Designing a minibinder against a Verrucomicrobiota response regulator receiver protein

The target was a response regulator receiver protein from Verrucomicrobiota.

Target sequence: MHNGGSFTVLLVEDDLNDIFLVKRAFKRAHIPNPLQIVTDGEEAIHYLRGDGKYADRNHFPLPCLIVMDIKMPRKTGFEVLEWIKHDAFMKRLPVVIVSSSDQPGDVDKAYEMGANAYMIKPVDFKAVEGLFTSITHYWGLECAKPQLEPAPV

Starting binder sequence: RRRRRRRRLTPEDREFVRLVRRALRRLRRRRGGPPVELVDARLSPNGDRLLAEFRFKSNNFILYLFFPSFKSSSEIRRRVDEDVKFIDSLARSQ

This is the structural model for those sequences.
């Protein structure tokens, strides 16, 4: 019944191949964090707000870490990041950007908007496995304790 | 680089950068492994955040870490230990 609530990683990624690689990496590396996946920026906001089906936090727990691509159709990762960092409760969540873009403007923008890290997507599966093992371990220190749900707004 | 002038790093931020570079070099000498370098560090325009750019030579992987301002030597040393372990782990997994 429990999804490991306080240790959940939310992946925001629209590319099905990248999603598959991340799922495979979690399985092969025995990453203990539950992985929740949304496939566009609008759905990410619905998940975080607890809209519709996401109101059931037993099945869709609040994450302790968000890993997000910036280039997505309709609502970009920057738009999602802006929403996160202007929300009184969500602004404390660590956000790691993983993107194919190395443009200096994108890095600066992520930095200015309050992301915690910006990483260039590795093209190799072993690198993806290592990446997610390392970031879940590193930010897992912040997920070490169960947390009470945020106070109602 | 469109900015005409960078804000100078604080003494605390320079110390952090120095300690990270030293720790990474020490780990490479002791344990070997793929080289990773802290290649740039800069401060936000208002001076409250540090951006550090790391390059992993084995796969051209680039990592940017964003840090809050450091206020004490003990905070710096603790963060250096944590960040260097993370960066070393990431380098070895690449």
């Amino acid at each position: 019944m429990h999804n490991g609530g306080s240790f959940t990683v939310l992946l925001v990624e629209d590319d099905l191949n990248d999603i598959f690689l991340v799922k495979r990496a979690f399985k092969r590396a025995h990453i203990p964090n539950p992985l929740q996946i949304v496939t566009d920026g609008e759905e990410a906001i619905h998940y975080l707000r607890g809209d519709g089906k996401y109101a059931d936090r037993n099945h869709f727990p609040l994450p302790c870490l968000i890993v997000m691509d910036i280039k997505m159709p309709r609502k970009t990762g920057f738009e999602v990041l802006e929403w996160i960092k202007h929300d009184a409760f969500m602004k404390r969540l660590p956000v790691v950007i993983v993107s194919s873009s190395d443009q200096p403007g994108d890095v600066d923008k992520a930095y200015e908007m309050g992301a915690n890290a910006y990483m260039i997507k590795p093209v190799d599966f072993k690198a993806v496995e290592g990446l997610f093992t390392s970031i879940t371990h590193y930010w897992g220190l912040e997920c070490a304790k169960p947390q009470l749900e945020p106070a109602p707004v | 680089r469109r900015r005409r002038r960078r804000r100078r790093l604080t003494p605390e931020d320079r110390e952090f950068v120095r300690l990270v570079r030293r720790a990474l070099r020490r780990l490479r000498r002791r344990r070997g492994g793929p080289p990773v370098e802290l290649v740039d560090a800069r401060l936000s325009p208002n001076g409250d955040r540090l951006l550090a750019e790391f390059r992993f030579k084995s796969n051209n992987f680039i990592l940017y870490l964003f840090f809050p301002s450091f206020k004490s030597s003990s905070e710096i040393r603790r963060r250096v230990d944590e960040d260097v372990k993370f960066i070393d782990s990431l380098a070895r997994s690449q």

All structures and binding effects described here were predicted by computer, and none is an experimental finding.

Round 1 applied p.Tyr64Phe/p.Arg79Asn to the binder. Tyr64, in its third strand, lay against target Val107 and Tyr118 and paired backbones with the latter, while Arg79, in its second helix, grazed target Tyr138. Predicted affinity was essentially unchanged, so the starting design remained the current lead. Phe64 kept the same contacts and Asn79 had no steady partner, suggesting that the hydroxyl at position 64 was dispensable.

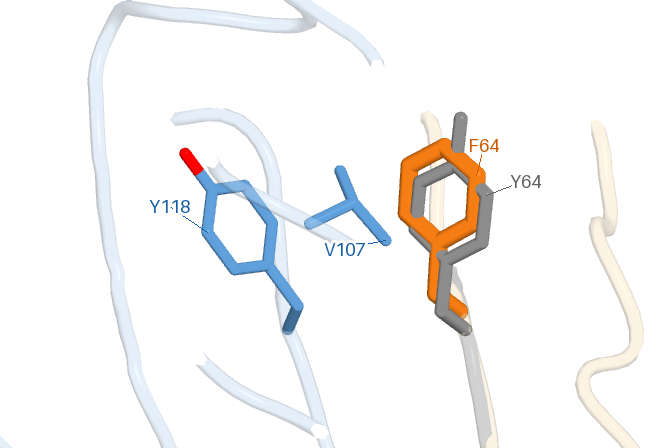
Binder p.Tyr64Phe near target Val107 and Tyr118, with the old side chain gray, the new one orange and target residues blue. In every panel, a dashed line is a polar contact in that particular model; a bond that most other predictions lack is treated as absent in the text.

Round 2 tried p.Ile62Trp/p.Phe86Val. Third-strand Ile62 brushed target residues Tyr118 to Ile120, and Phe86, in the second helix, rested on the target's helical Ser134, Ile135 and Tyr138. Computed binding dropped sharply. No reliable bound arrangement emerged, leaving it unclear whether the bulky tryptophan, the small valine or both were responsible.

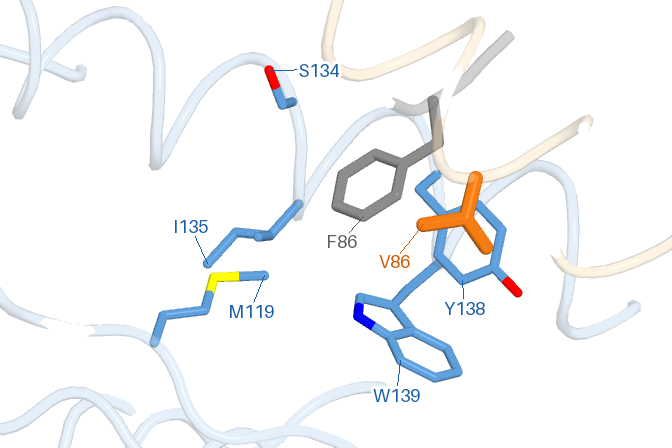
Binder p.Phe86Val with target Ser134, Ile135, Tyr138 and Trp139.

In round 3, p.Ser44Lys/p.Tyr64Lys changed a loop serine, which touched target Tyr111 and hydrogen-bonded to it through the backbone, and the tyrosine lying on target Val107 and Tyr118. Predicted affinity was lower. Lys44 preserved the serine's contacts. Lys64 kept its backbone pairing and reached Val107 but no longer packed against Tyr118, probably because a flexible, charged chain substitutes poorly for a flat ring.

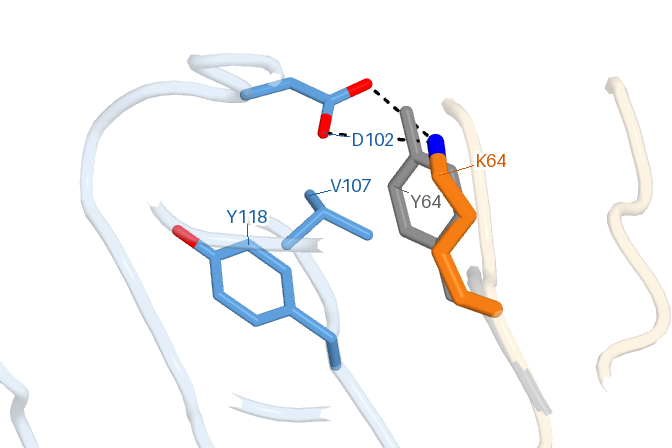
Binder p.Tyr64Lys beside target Val107 and Tyr118.

Round 4 brought p.Leu51Phe/p.Ile76Val. Leu51, in the binder's second strand, leaned on target Tyr111, while Ile76, in the second helix, had no lasting target contact. Computed binding went up, and this became the current lead. Phe51 spanned target Val107 and Tyr111, whereas Val76 stayed clear of the interface. Fuller coverage of that hydrophobic patch is a plausible explanation, though the replacements were not tested separately.

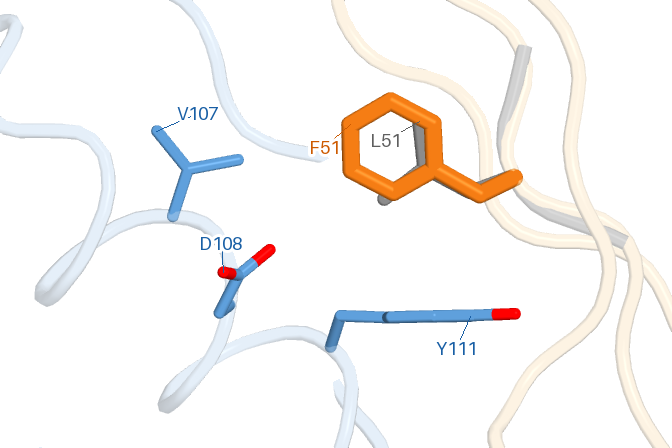
Binder p.Leu51Phe with target Val107, Asp108 and Tyr111.

Round 5 tested p.Arg49Glu/p.Ile62Val. In the current lead, second-strand Arg49 packed against target Tyr111 and Gly114, hydrogen-bonding from its own backbone to Tyr111 and also to the backbone of target Ala115. Ile62 paired backbones with target Ile120. The variant had much lower predicted affinity. Val62 kept its pairing, but Glu49 only skimmed Tyr111, and binder Ser44 stopped packing there. Glutamate is shorter than arginine and cannot donate side-chain hydrogen bonds to backbone carbonyls, which may explain the loss.

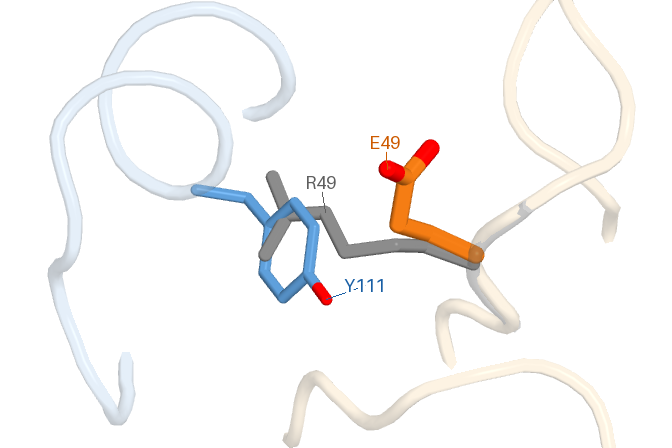
Binder p.Arg49Glu near target Tyr111, with the old binder laid onto the new pose.

Round 6 combined p.Arg42Gly/p.Phe86Ile. Arg42, in the first strand, formed a salt bridge with target Asp108, and Phe86 covered target Ser134, Ile135 and Tyr138. Computed binding fell steeply. The salt bridge vanished, Ile86 packed only on Tyr138, and binder Phe51 lost target Val107. Separate parts of the interface had been thinned at once, so either replacement could have been costly.

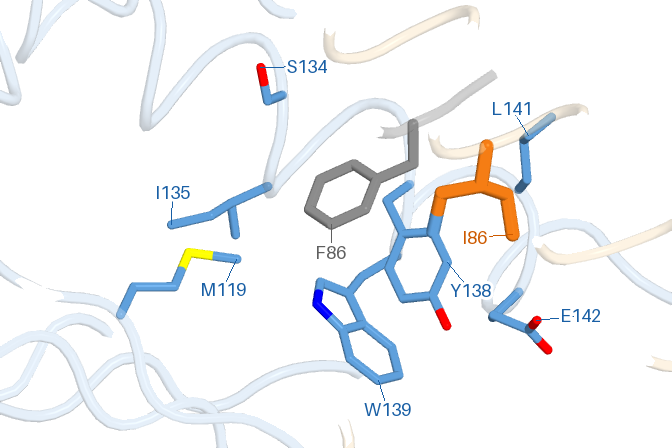
Binder p.Phe86Ile among target Met119, Ser134, Ile135, Tyr138 and Trp139.

The replacements in round 7 were p.Arg5Gly/p.Ser44Asn. Arg5, near the binder's N-terminus, had no regular target partner, while Ser44 held its packing and backbone hydrogen bond with target Tyr111. Predicted affinity came out higher, and both were carried into the current lead. Asn44 made the same contacts as serine, Gly5 made no steady ones, and binder Phe86 now also reached target Trp139. The local contacts did not explain the gain.

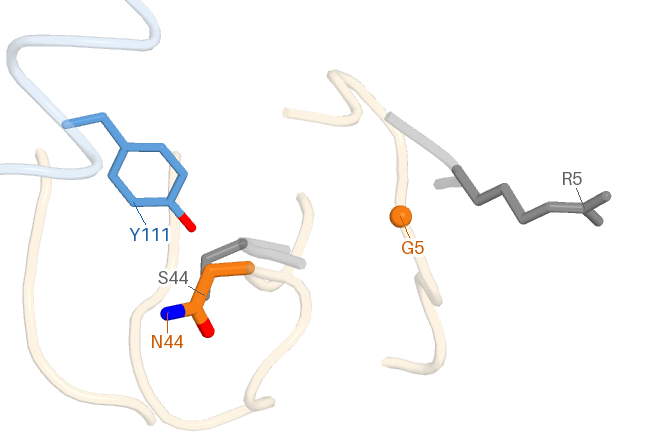
Binder p.Ser44Asn and p.Arg5Gly, shown with target Tyr111.

Round 8 altered neighbors in the second helix with p.Glu82Tyr/p.Asp83Ala. Glu82 sat near the similarly charged target Glu142, and Asp83 hydrogen-bonded to target Tyr138. Computed binding hardly moved, and the current lead stayed. Tyr82 packed against Glu142, while Ala83 had no stable contact. Binder Arg79 traded a hydrogen bond to Tyr138 for a salt bridge with Glu142, but also approached the positive target Lys145. Gains and losses may have canceled.

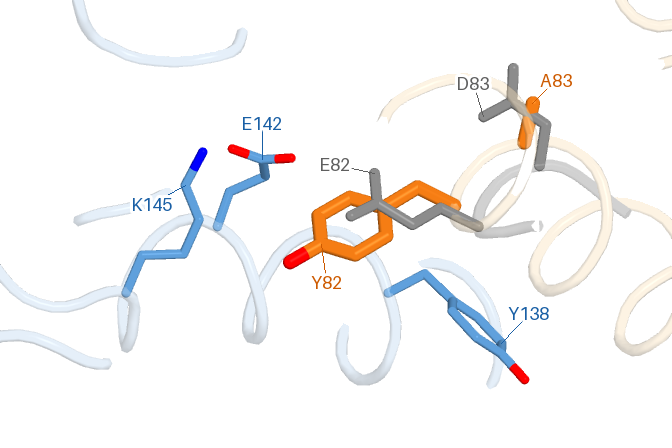
Binder p.Glu82Tyr and p.Asp83Ala with target Tyr138, Glu142 and Lys145.

Round 9 introduced p.Phe51Asn/p.Phe86Leu. Phe51 bridged target Val107 and Tyr111, and Phe86 by now touched target Met119, Ser134, Ile135, Tyr138 and Trp139. This time predicted affinity was lower. Asn51 lost Val107, and Leu86 lost Met119 and Ile135. Both smaller side chains apparently covered less hydrophobic surface than the rings had, although their separate costs were unknown.

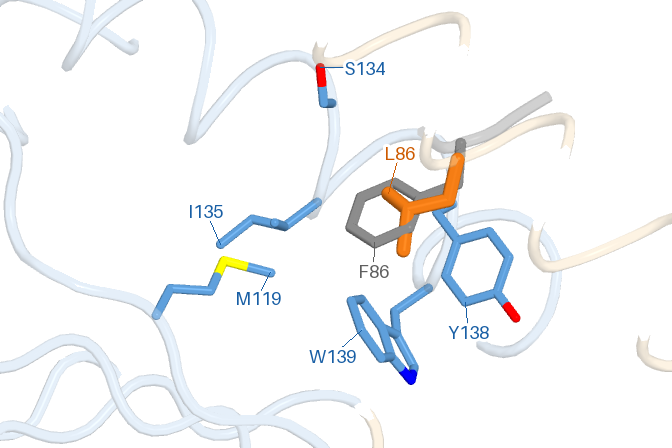
Binder p.Phe86Leu with target Met119, Ser134, Ile135, Tyr138 and Trp139.

For round 10, p.Arg49Gln/p.Ser89Thr changed the arginine contacting target Tyr111, Gly114 and Ala115, along with a second-helix serine hydrogen-bonded to target Ser134. Computed binding went down. Gln49 held on to Tyr111 but missed the Gly114 and Ala115 loop, and Thr89 lost the hydrogen bond. Even these fairly conservative replacements seemed to lack the reach or geometry of the originals.

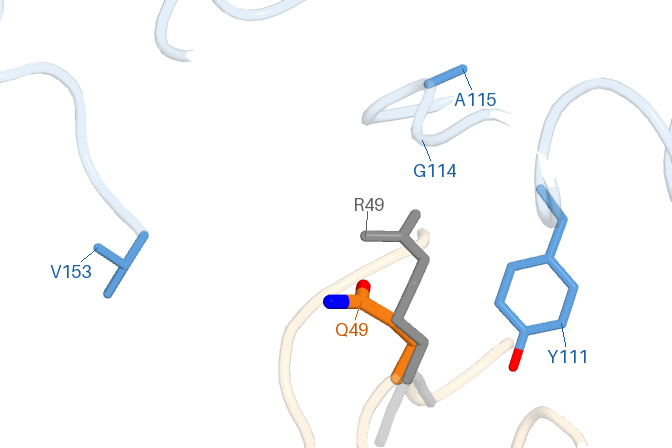
Binder p.Arg49Gln near target Tyr111, Gly114 and Ala115.

Round 11 paired p.Leu65Asn/p.Arg78Tyr. Third-strand Leu65 lightly touched target Asn116, Ala117 and Trp139, while second-helix Arg78 made no consistent target contact. Predicted affinity was far lower. Asn65 packed and paired backbones with Asn116, and Tyr78 stayed off the target, but the binder shifted and its Arg49 lost hydrogen bonds to target Tyr111 and Ala115. The leucine may have helped seat the strand despite its faint contacts.

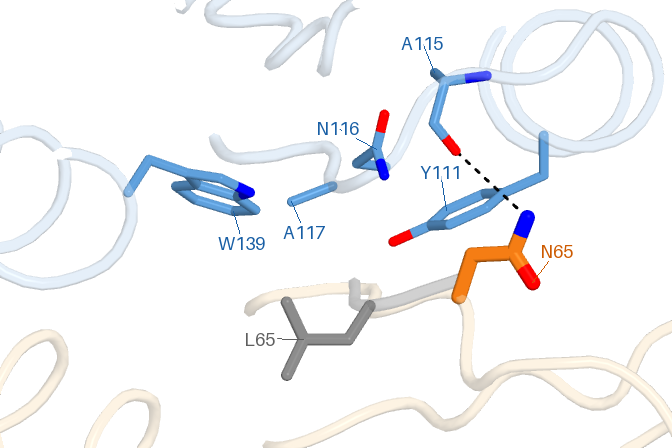
Binder p.Leu65Asn with target Asn116, Ala117 and Trp139.

In round 12 came p.Arg49Glu/p.Phe66Tyr. Arg49 linked target Tyr111 to the adjoining loop. Third-strand Phe66 nestled against target Tyr111 and residues Ala115 to Tyr118, pairing backbones with Asn116. A large fall in computed binding followed. The binder moved, Glu49 disengaged, and Tyr66 hydrogen-bonded to the backbone of target Gly114 while losing its pairing and much of its packing. The salt bridge from binder Arg42 also broke. The pocket may have had no room for a hydroxyl, but Glu49 had already accompanied a steep decline without it.

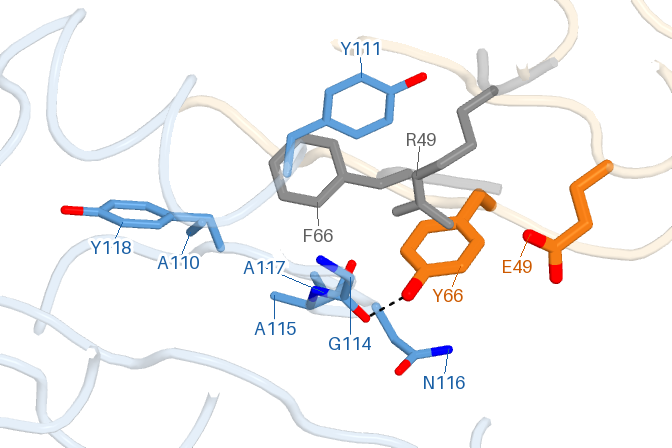
Binder p.Phe66Tyr and p.Arg49Glu with target Tyr111 and residues Gly114 to Tyr118.

Round 13 examined p.Leu50Phe/p.Tyr64Arg. Second-strand Leu50 made only glancing contact with target Tyr111, and Tyr64 lay across target Val107 and Tyr118. Predicted affinity was much lower, and the complex could not be modelled with confidence. The result fitted the earlier hint that position 64 preferred a ring to a positive charge, though extra bulk at position 50 could also have disturbed the binder's fold.

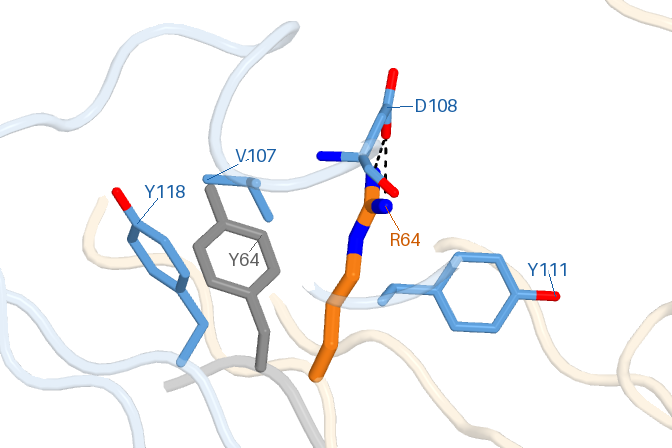
Binder p.Tyr64Arg near target Val107, Asp108, Tyr111 and Tyr118.

Round 14 made the replacements p.Phe66Arg/p.Ser89His. Phe66 occupied the pocket between target Tyr111 and Tyr118, and Ser89 hydrogen-bonded to target Ser134. Computed binding went down a long way. Arg66 contacted just target Gly114, His89 touched Ser134 without a hydrogen bond, and binder Asn44 and Arg49 lost their backbone bonds to Tyr111. A charged group probably could not settle where the nonpolar ring had been, though the histidine may have contributed.

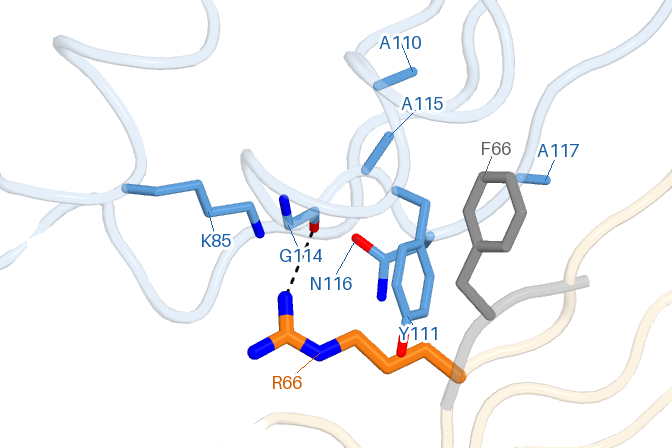
Binder p.Phe66Arg with target Ala110, Tyr111 and residues Gly114 to Ala117.

Round 15 returned to the second helix with p.Glu82Ala/p.Ser93Ala. Glu82 still lay near the negative target Glu142, and Ser93 rested on target Gly130. Predicted affinity was higher, making this the current lead. Ala82 packed against target Tyr138, Ala93 stayed on Gly130, and binder Phe66 added target Ala110, although binder Gln94 lost target Ala127. Relief of charge repulsion and alanine's preference for helices may both have helped. Round 8 had also removed that charge, with no net gain, but it had sacrificed the Asp83 hydrogen bond too.

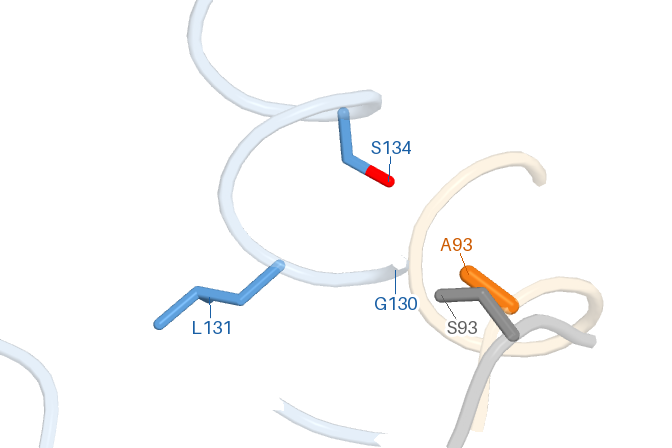
Binder p.Ser93Ala beside target Gly130, Leu131 and Ser134.

Round 16 used p.Asn44Tyr/p.Phe66Leu. Asn44 sat against target Tyr111, and Phe66 contacted target Ala110, Tyr111 and Ala115 through Tyr118. Computed binding declined markedly. Tyr44 kept the earlier contacts and added target Glu112. Leu66 retained the backbone pairing but lost Ala110, Ala117 and Tyr118, while binder Arg49 lost its bond to Ala115. Hydrophobicity alone seemed insufficient at position 66, though the tyrosine's effect could not be separated out.

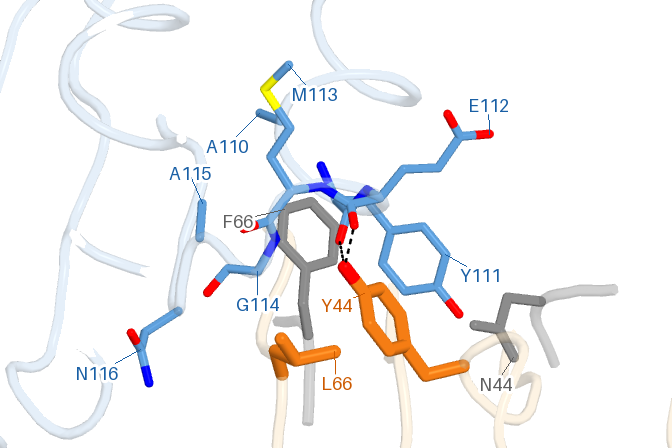
Binder p.Phe66Leu and p.Asn44Tyr with target residues Ala110 to Asn116.

Round 17 tried p.Val20Ile/p.Ser74Arg, in the binder's first and second helices respectively. Neither original residue had a steady hold on the target. Predicted affinity stayed about level, and the current lead was retained. The new side chains also remained outside the interface, which probably explains the lack of effect.

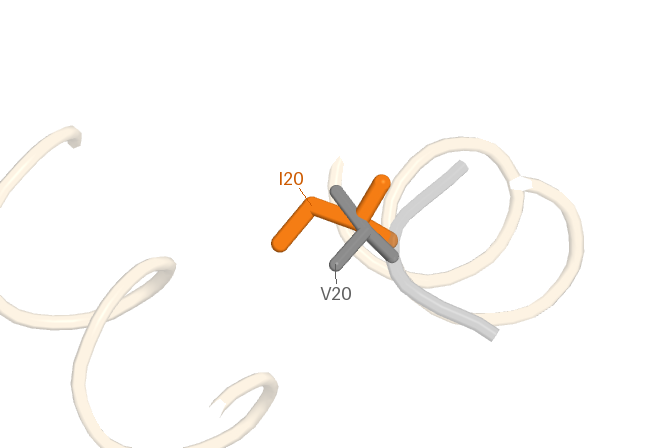
Binder p.Val20Ile, with no target residue close enough to be drawn.

Round 18 tested p.Phe51Gly/p.Gln94Leu. Phe51 covered target Val107 and Tyr111, while the terminal Gln94 no longer had a stable partner. Computed binding went down. Gly51 offered only a backbone hydrogen bond to Tyr111, binder Phe66 lost target Ala110, and Leu94 picked up target Ala127. That peripheral contact apparently did not make up for the missing ring.

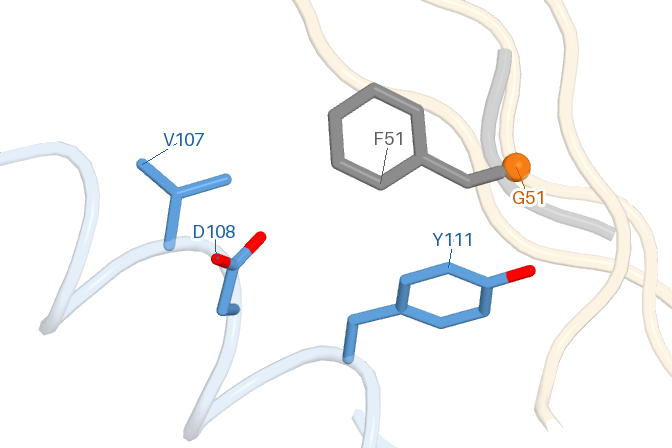
Binder p.Phe51Gly with target Val107, Asp108 and Tyr111.

The best design overall came from round 15 and carried p.Arg5Gly/p.Ser44Asn/p.Leu51Phe/p.Ile76Val/p.Glu82Ala/p.Ser93Ala. Its predicted affinity was far higher than that of the starting binder, and its interface was modelled with confidence.

Final binder sequence: RRRRGRRRLTPEDREFVRLVRRALRRLRRRRGGPPVELVDARLNPNGDRLFAEFRFKSNNFILYLFFPSFKSSSEVRRRVDADVKFIDSLARAQ

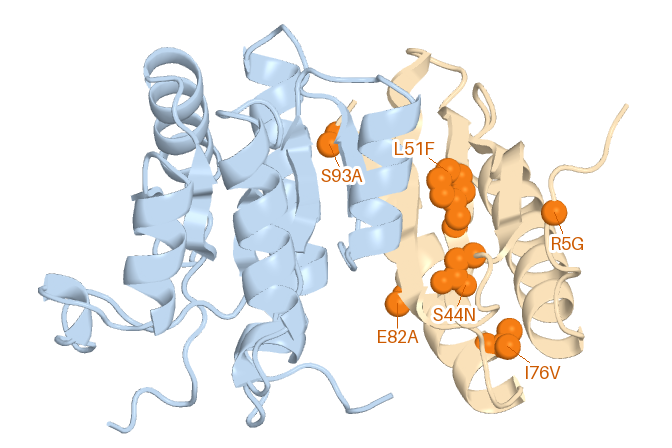
The final complex, with the target pale blue, the binder pale orange and side chains that differ from the start as orange spheres.

For this target, the predictions favored a binder strand that paired backbones with target Asn116 and Tyr118, supported by aromatic side chains. That meant phenylalanine at binder position 66 in the pocket beside target Tyr111, tyrosine or phenylalanine at 64 over target Val107 and Tyr118, and phenylalanine at 51 across Val107 and Tyr111. Around these, they favored binder Arg42 opposite target Asp108 and Arg49 reaching the target's Gly114 and Ala115 loop. Binder position 44 kept its backbone bond with several side chains, and the best design had asparagine there.

Along the target helix running from Gly130 to Trp139, the predictions favored phenylalanine at binder position 86, serine at 89 to bond with target Ser134, and alanines at 82 and 93. Because replacements always came in pairs, each preference remains an inference. The patterns to avoid were smaller side chains at binder positions 51, 66 and 86, a positive charge at 64 or 66, glutamate at 49, and added polarity at 65 or 66.